# Shaping a nanobody against Wag31

The target is Wag31, a cell wall synthesis protein from Mycobacteriales, in a sequence that may cover just one domain: MGLSADDVRAVTFSKPPFGARGYREDDVDDFLDRVEATLRGADRLTAAEVREITFRRPRFGHRGYDEREVDAFLDLVEKTLTR

The binder is a nanobody of 123 residues, which starts as: EVQLVESGGGLVQAGGSLRLFCAASGFTVSSAFMAWLRQAPGKRREWVATILFSGVTFYADSVKDRFTISRDNAKNTVSLQMNSLKPEDTAIYFCARLESISLGGNLDRVDYWGQGTQVTVSS

Modelled complex:
Amino acid sequence: MGLSADDVRAVTFSKPPFGARGYREDDVDDFLDRVEATLRGADRLTAAEVREITFRRPRFGHRGYDEREVDAFLDLVEKTLTR
Amino acid sequence: EVQLVESGGGLVQAGGSLRLFCAASGFTVSSAFMAWLRQAPGKRREWVATILFSGVTFYADSVKDRFTISRDNAKNTVSLQMNSLKPEDTAIYFCARLESISLGGNLDRVDYWGQGTQVTVSS
Repeated sequence: MGLSADDVRAVTFSKPPFGARGYREDDVDDFLDRVEATLRGADRLTAAEVREITFRRPRFGHRGYDEREVDAFLDLVEKTLTR
Repeated sequence: EVQLVESGGGLVQAGGSLRLFCAASGFTVSSAFMAWLRQAPGKRREWVATILFSGVTFYADSVKDRFTISRDNAKNTVSLQMNSLKPEDTAIYFCARLESISLGGNLDRVDYWGQGTQVTVSS
């Protein structure tokens, strides 16, 4: 049983703990748009591309998304696309 | 109005099993992200398990392979099967609806939760 496009659309991520690294929000959001599109049949993202993706640091003045939460969700995405 | 009512708690010997139930009203459980949380005496509330729209489930490391979250759409209930119970599983267990998915124990996204049901595991 894998993630649905609706699961991906609904996911949100916390800000990282104070002093911790974050991922740049718009990079994560853009990638998840591709994931959602793939699950709806409108794109062809692969599990390998999910495993290889990297995100920039947040823009000045932004804390970004918690890396651990994003990484955990991408593990679910990778598993979904593997089958 | 949204209501979540937990039941099935009680006293059980270590190694035993319990099944908790959450009856939901005011919304359809299959249209929500549903979770179980727990709070041991003197401890912070912790996440236990989540079930997504799709039926995908995931669990805290401390309960993985022992607990199973499931959903009964016909009865509009969520349940938690708890096997191989340990004294450290003693807590009040809460059914929760999440506003959005929050993985790995970030609970800021809890929309509603019930009053809880007590589980006590004796050695």

The site of interest on Wag31 takes in its N-terminal loop (Met1 to Ser4), a short helix bearing Asp6, Asp7, Arg9 and Ala10, and the following loop at Val11 and Thr12. Another helix contributes Glu69, Phe73 and Leu76. Residues are numbered sequentially along each chain, with no antibody numbering scheme.

All structures and binding outcomes here are predictions, with no measurements behind them. Each mutant is made from, and compared with, the best design so far, called the parent sequence. For the starting nanobody, the model cannot say with confidence how the two proteins fit together.

## The CDR3 and CDR2 loops

S100K, in the binder's CDR3 loop, has a negative predicted effect. A small hydroxyl side chain becomes a long, positively charged one, but neither version has a reliable position on the target, so contacts cannot explain the result. Ser100 stays.

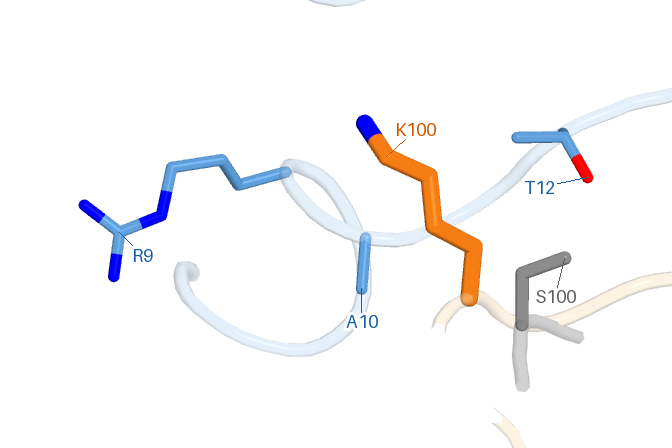
S100K is shown near target Arg9, Ala10 and Thr12, with the old side chain in gray, the new one in orange and target residues in blue. The close-ups each come from a single predicted structure, whose polar contacts are dashed; the text follows the consensus of the predictions, so the two can differ.

The double mutant F53R and V56R, in CDR2, is less likely to bind, by the model. Two hydrophobic side chains become arginines, and the complex remains uncertain. Wag31 is rich in acidic residues, yet adding opposite charge is evidently not enough here. Neither mutation is kept.

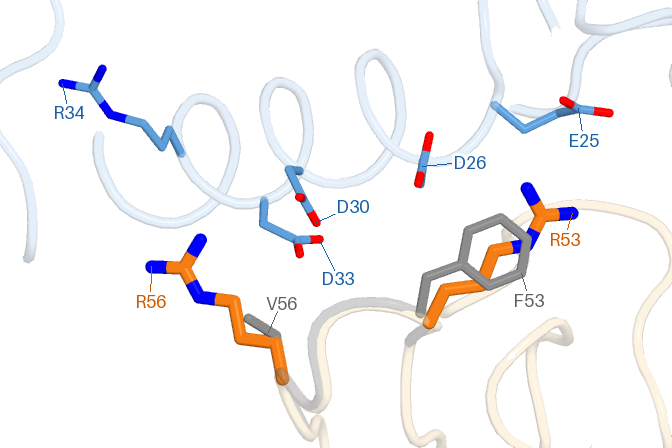
F53R and V56R are shown with target Glu25, Asp26, Asp30, Asp33 and Arg34, with the old binder laid onto the new pose.

G55F, also in CDR2, is predicted to be harmful and is dropped. Again there is no dependable interface to inspect. Glycine allows backbone turns that other residues adopt poorly, so phenylalanine may strain the loop.

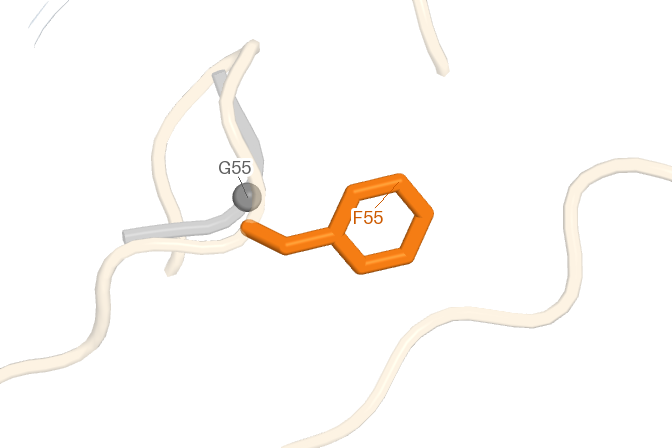
G55F is shown with no target residue close enough to draw.

For V56Q, one position along, the predicted effect is negative. A compact hydrophobic side chain gives way to a longer polar one, but with both placements uncertain, the loss cannot be traced to a contact. The parent sequence is still the starting nanobody.

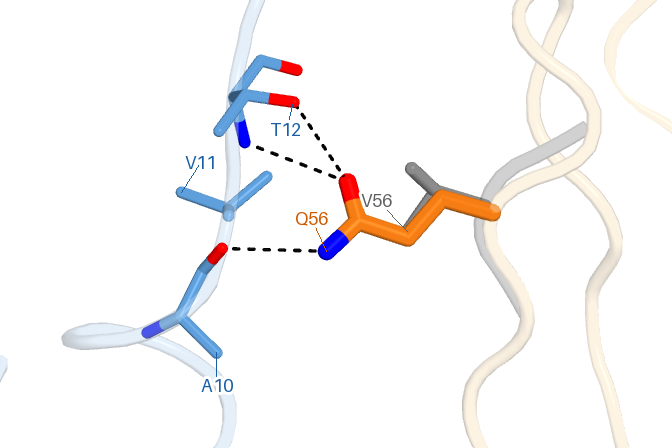
V56Q is shown with target Ala10, Val11 and Thr12, with the old binder laid onto the new pose.

F58L, further along CDR2, is predicted to be helpful, and the nanobody now takes a definite position on Wag31. Its new Leu58 only grazes target Leu76, which seems too little to explain the gain. Perhaps removing the bulky ring lets the rest of the loop settle against the target. This mutant becomes the parent sequence.

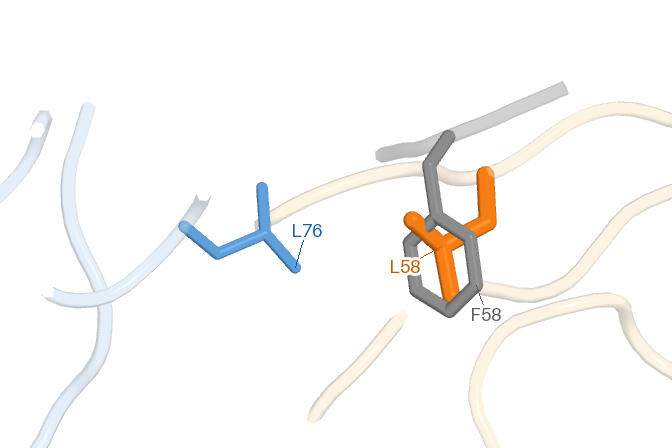
F58L is shown beside target Leu76.

## From the target's N-terminus to Thr12

Combining F33Y in CDR1 with V56W in CDR2 makes the nanobody far less likely to bind, by the model. In the parent sequence, Phe33 rests against target Ala10, while binder Val56 nestles against target Met1, Gly2 and Leu3. The mutant has no reliable placement and is set aside. Tryptophan may be too large for that spot, or the tyrosine hydroxyl may be buried without a partner; the pair cannot tell us which.

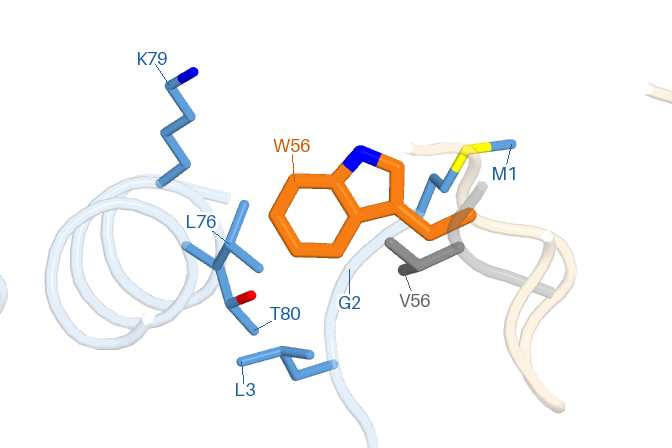
V56W is shown with target Met1, Gly2, Leu3, Leu76, Lys79 and Thr80.

L52K in CDR2 and S102T in CDR3 together have a strongly negative predicted effect. Beforehand, binder Leu52 lies against target Asp7, and binder Ser102 brushes target Thr12, Ser14 and Glu69. Afterward, the model no longer settles on a complex. Lysine next to aspartate looks attractive, but it may sacrifice a snug leucine fit, and threonine's extra methyl could also disturb CDR3. Both mutations are discarded.

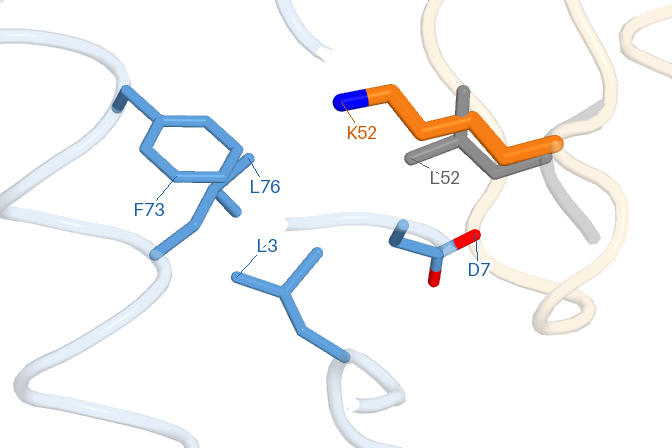
L52K is shown with target Leu3, Asp7, Phe73 and Leu76, with the mutant laid onto the earlier design's pose.

The CDR3 pair S100K and R109V is predicted to be very helpful. Where binder Ser100 only skimmed target Ala10 and Thr12, Lys100 presses against both, plausibly using the hydrocarbon stretch of its side chain. Binder Arg109 had no consistent contact, and Val109 lightly meets target Thr12. Other parts of the loop close in too, with Ile101 settling onto target Ala10 and Leu103 onto target Glu69.

Both mutations enter the parent sequence. S100K alone was unfavorable in the starting nanobody, so either lysine needs the context of Leu58 or Val109, or R109V supplies much of the gain.

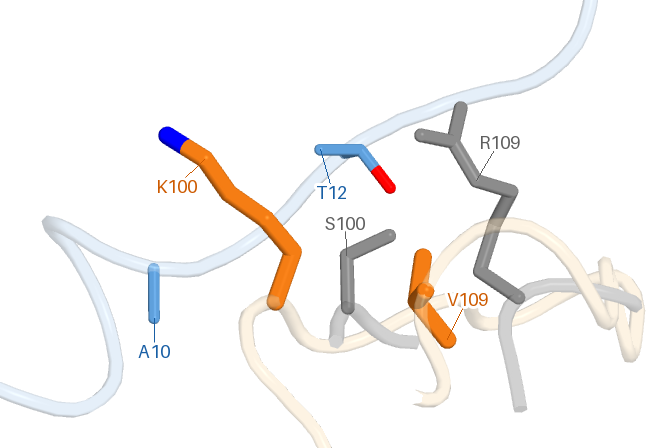
S100K and R109V are shown with target Ala10 and Thr12.

With V56E, binding becomes far less likely, by the model. The close fit of binder Val56 against target Met1, Gly2 and Leu3 gives way to glancing contacts with target Met1, Gly2 and Leu76. Over in CDR3, Ile101 also loses a backbone hydrogen bond to target Thr12. A carboxylate is costly to pull out of water, and this largely nonpolar patch probably offers little in return. Valine is retained.

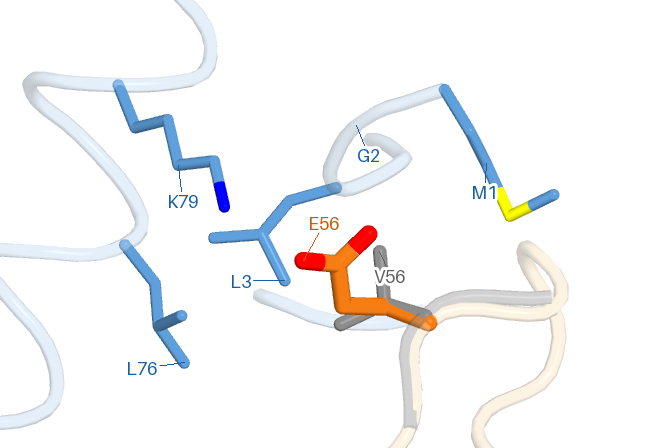
V56E is shown with target Met1, Gly2, Leu3, Leu76 and Lys79.

## CDR1 and the Asp7 helix

The predicted effect of F33K is negative. The binder's Phe33 ring now spans target Asp7 and Ala10, whereas lysine keeps only the Ala10 contact. The backbone hydrogen bond from binder Ile101 to target Thr12 is lost here as well. A flexible chain seems to cover this face of the helix less well than a broad ring, and Phe33 stays.

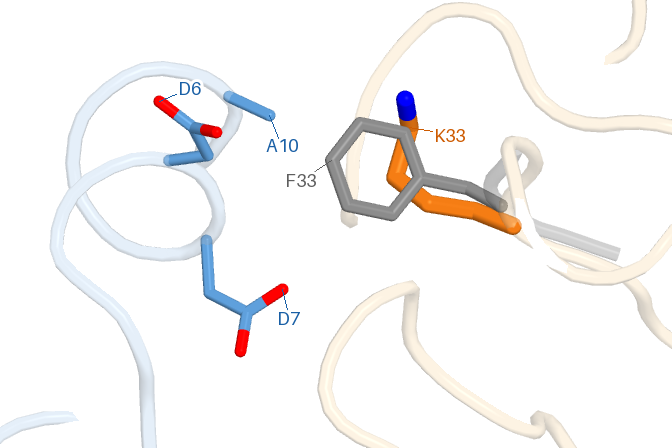
F33K is shown with target Asp6, Asp7 and Ala10.

F33R, at the same position, is predicted to be very harmful. Arginine does find polar partners, making a salt bridge with target Asp7 and a hydrogen bond to the backbone of target Asp6, and binder Leu58 gains closer contact with target Leu76. But the ring's packing is gone, and much of CDR2 lets go. Binder Phe53 loses its backbone hydrogen bond to target Asp7, while binder Ser54 and Val56 lose their fit against target Ser4 and Leu3, respectively.

The new salt bridge appears to come at the expense of the interactions around it, and the mutation is not kept.

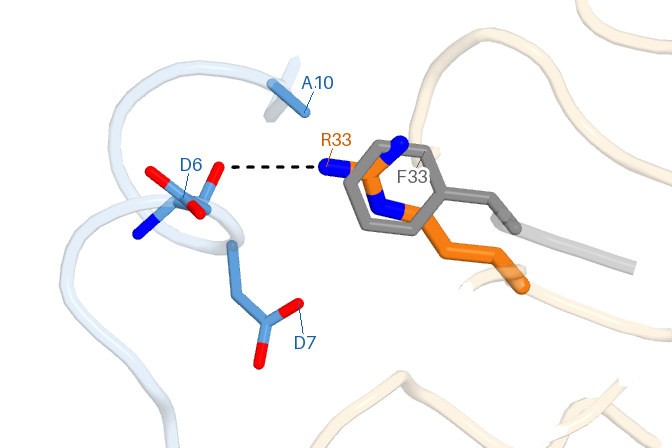
F33R is shown with target Asp6, Asp7 and Ala10.

## The flanks of the site

G104E, in CDR3, has a strongly negative predicted effect and is left behind. Binder Gly104 makes only faint contact with target Ser14 and Glu69, but with glutamate there the model cannot place the nanobody reliably. Repulsion from target Glu69 is a plausible cause, as is the loss of glycine's small size and flexibility.

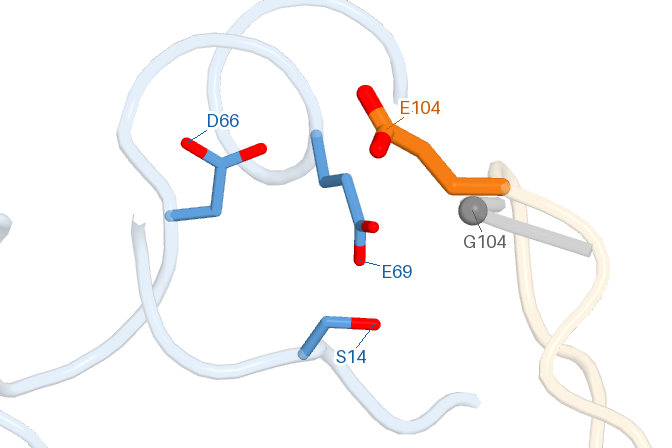
G104E is shown with target Ser14, Asp66 and Glu69.

Back in CDR2, the V56G mutant is much less likely to bind, by the model. Glycine removes the side chain that sat against target Met1, Gly2 and Leu3, and the whole complex becomes uncertain. Taken with the glutamine and glutamate mutants, this suggests that the position needs some compact hydrophobic bulk. The parent sequence keeps Val56.

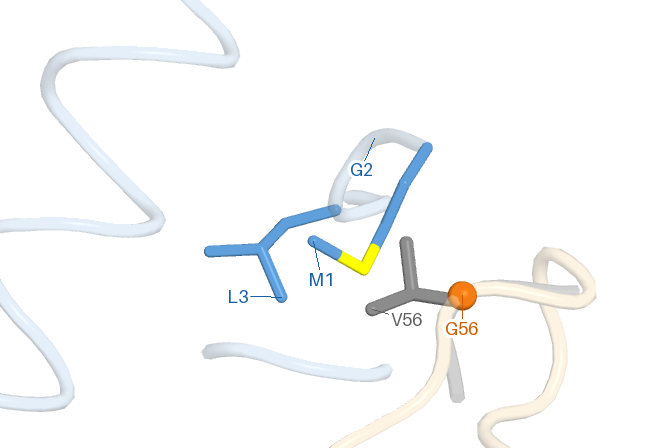
V56G is shown with target Met1, Gly2 and Leu3.

## Around Ala10, Asp7 and Glu69

K100R is predicted to be harmless, with no real gain either. Arginine preserves the binder's packing against target Ala10 and Thr12 and adds hydrogen bonds to the backbone of target Ala10 and Val11. Those bonds may simply replace ones to water, leaving the two long side chains about equal. Lys100 is carried forward.

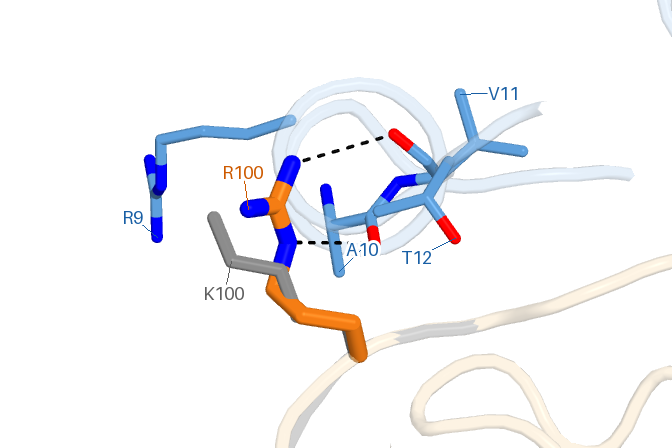
K100R is shown with target Arg9, Ala10, Val11 and Thr12.

For F53K, in CDR2, the predicted effect is positive. The backbone hydrogen bond from this position to target Asp7 survives, while binder Ser54 loses a hydrogen bond to the backbone of target Gly2, so the contacts do not explain the improvement. Lysine may suit the acidic surroundings of target Asp6 and Asp7, although no salt bridge appears. The earlier F53R is no clean test of that idea, since it came with V56R in a nanobody with no settled placement. Lys53 joins the parent sequence.

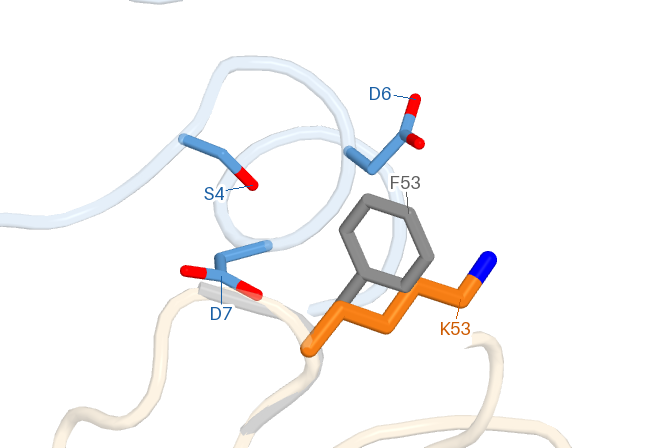
F53K is shown with target Ser4, Asp6 and Asp7.

Pairing F33I in CDR1 with L103I in CDR3 is predicted to be very harmful. Binder Leu103 leans on target Glu69, and Ile103 extends that contact to target Val11, Phe13 and Phe73. Meanwhile, binder Ile33 scarcely reaches target Ala10 and gives up Asp7. Losing the ring is the likelier cause, given the other mutants at position 33, but L103I is not tested alone. Neither is adopted.

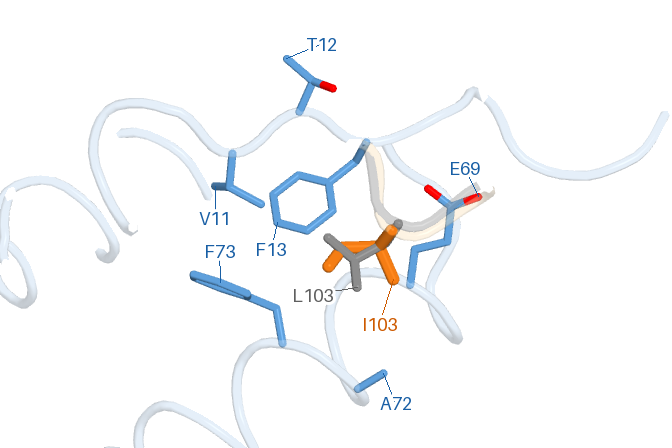
L103I is shown with target Val11, Thr12, Phe13, Glu69, Ala72 and Phe73.

## The whole interface

The best design carries F53K, F58L, S100K and R109V: EVQLVESGGGLVQAGGSLRLFCAASGFTVSSAFMAWLRQAPGKRREWVATILKSGVTLYADSVKDRFTISRDNAKNTVSLQMNSLKPEDTAIYFCARLEKISLGGNLDVVDYWGQGTQVTVSS

By the model, it is far more likely to bind than the starting nanobody, though confidence in its interface is only moderate.

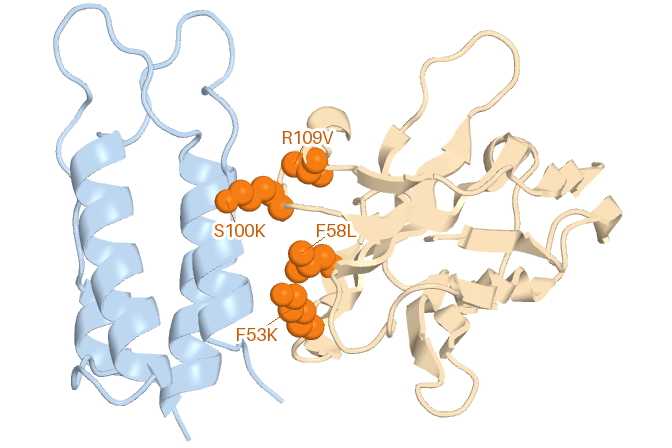
The final complex is shown with the target in pale blue, the binder in pale orange and the side chains that differ from the start as orange spheres.

The predictions favor a binder that fits closely around target Asp7 and Ala10. In CDR1, the Phe33 ring covers both. In CDR2, Leu52 lies against target Asp7, while Ser54 and the backbone of Lys53 hydrogen-bond to it. Beside them, a compact hydrophobic side chain such as Val56 suits target Gly2 and Leu3. Lysine is preferred to phenylalanine at binder position 53, and leucine to phenylalanine at 58.

In CDR3, Ile101 sits against target Asp7 and Ala10 and pairs its backbone with that of target Ala10 and Thr12, while binder Leu103 rests on target Glu69. A long side chain at binder position 100, either lysine or arginine, is favored in combination with Val109.

The predictions argue against replacing the binder's Phe33 with a charged residue, making Val56 polar or removing its side chain, putting a bulky ring at Gly55, or placing an acid at Gly104. They favor preserving the existing packing and backbone hydrogen bonds over gaining a salt bridge that disrupts them.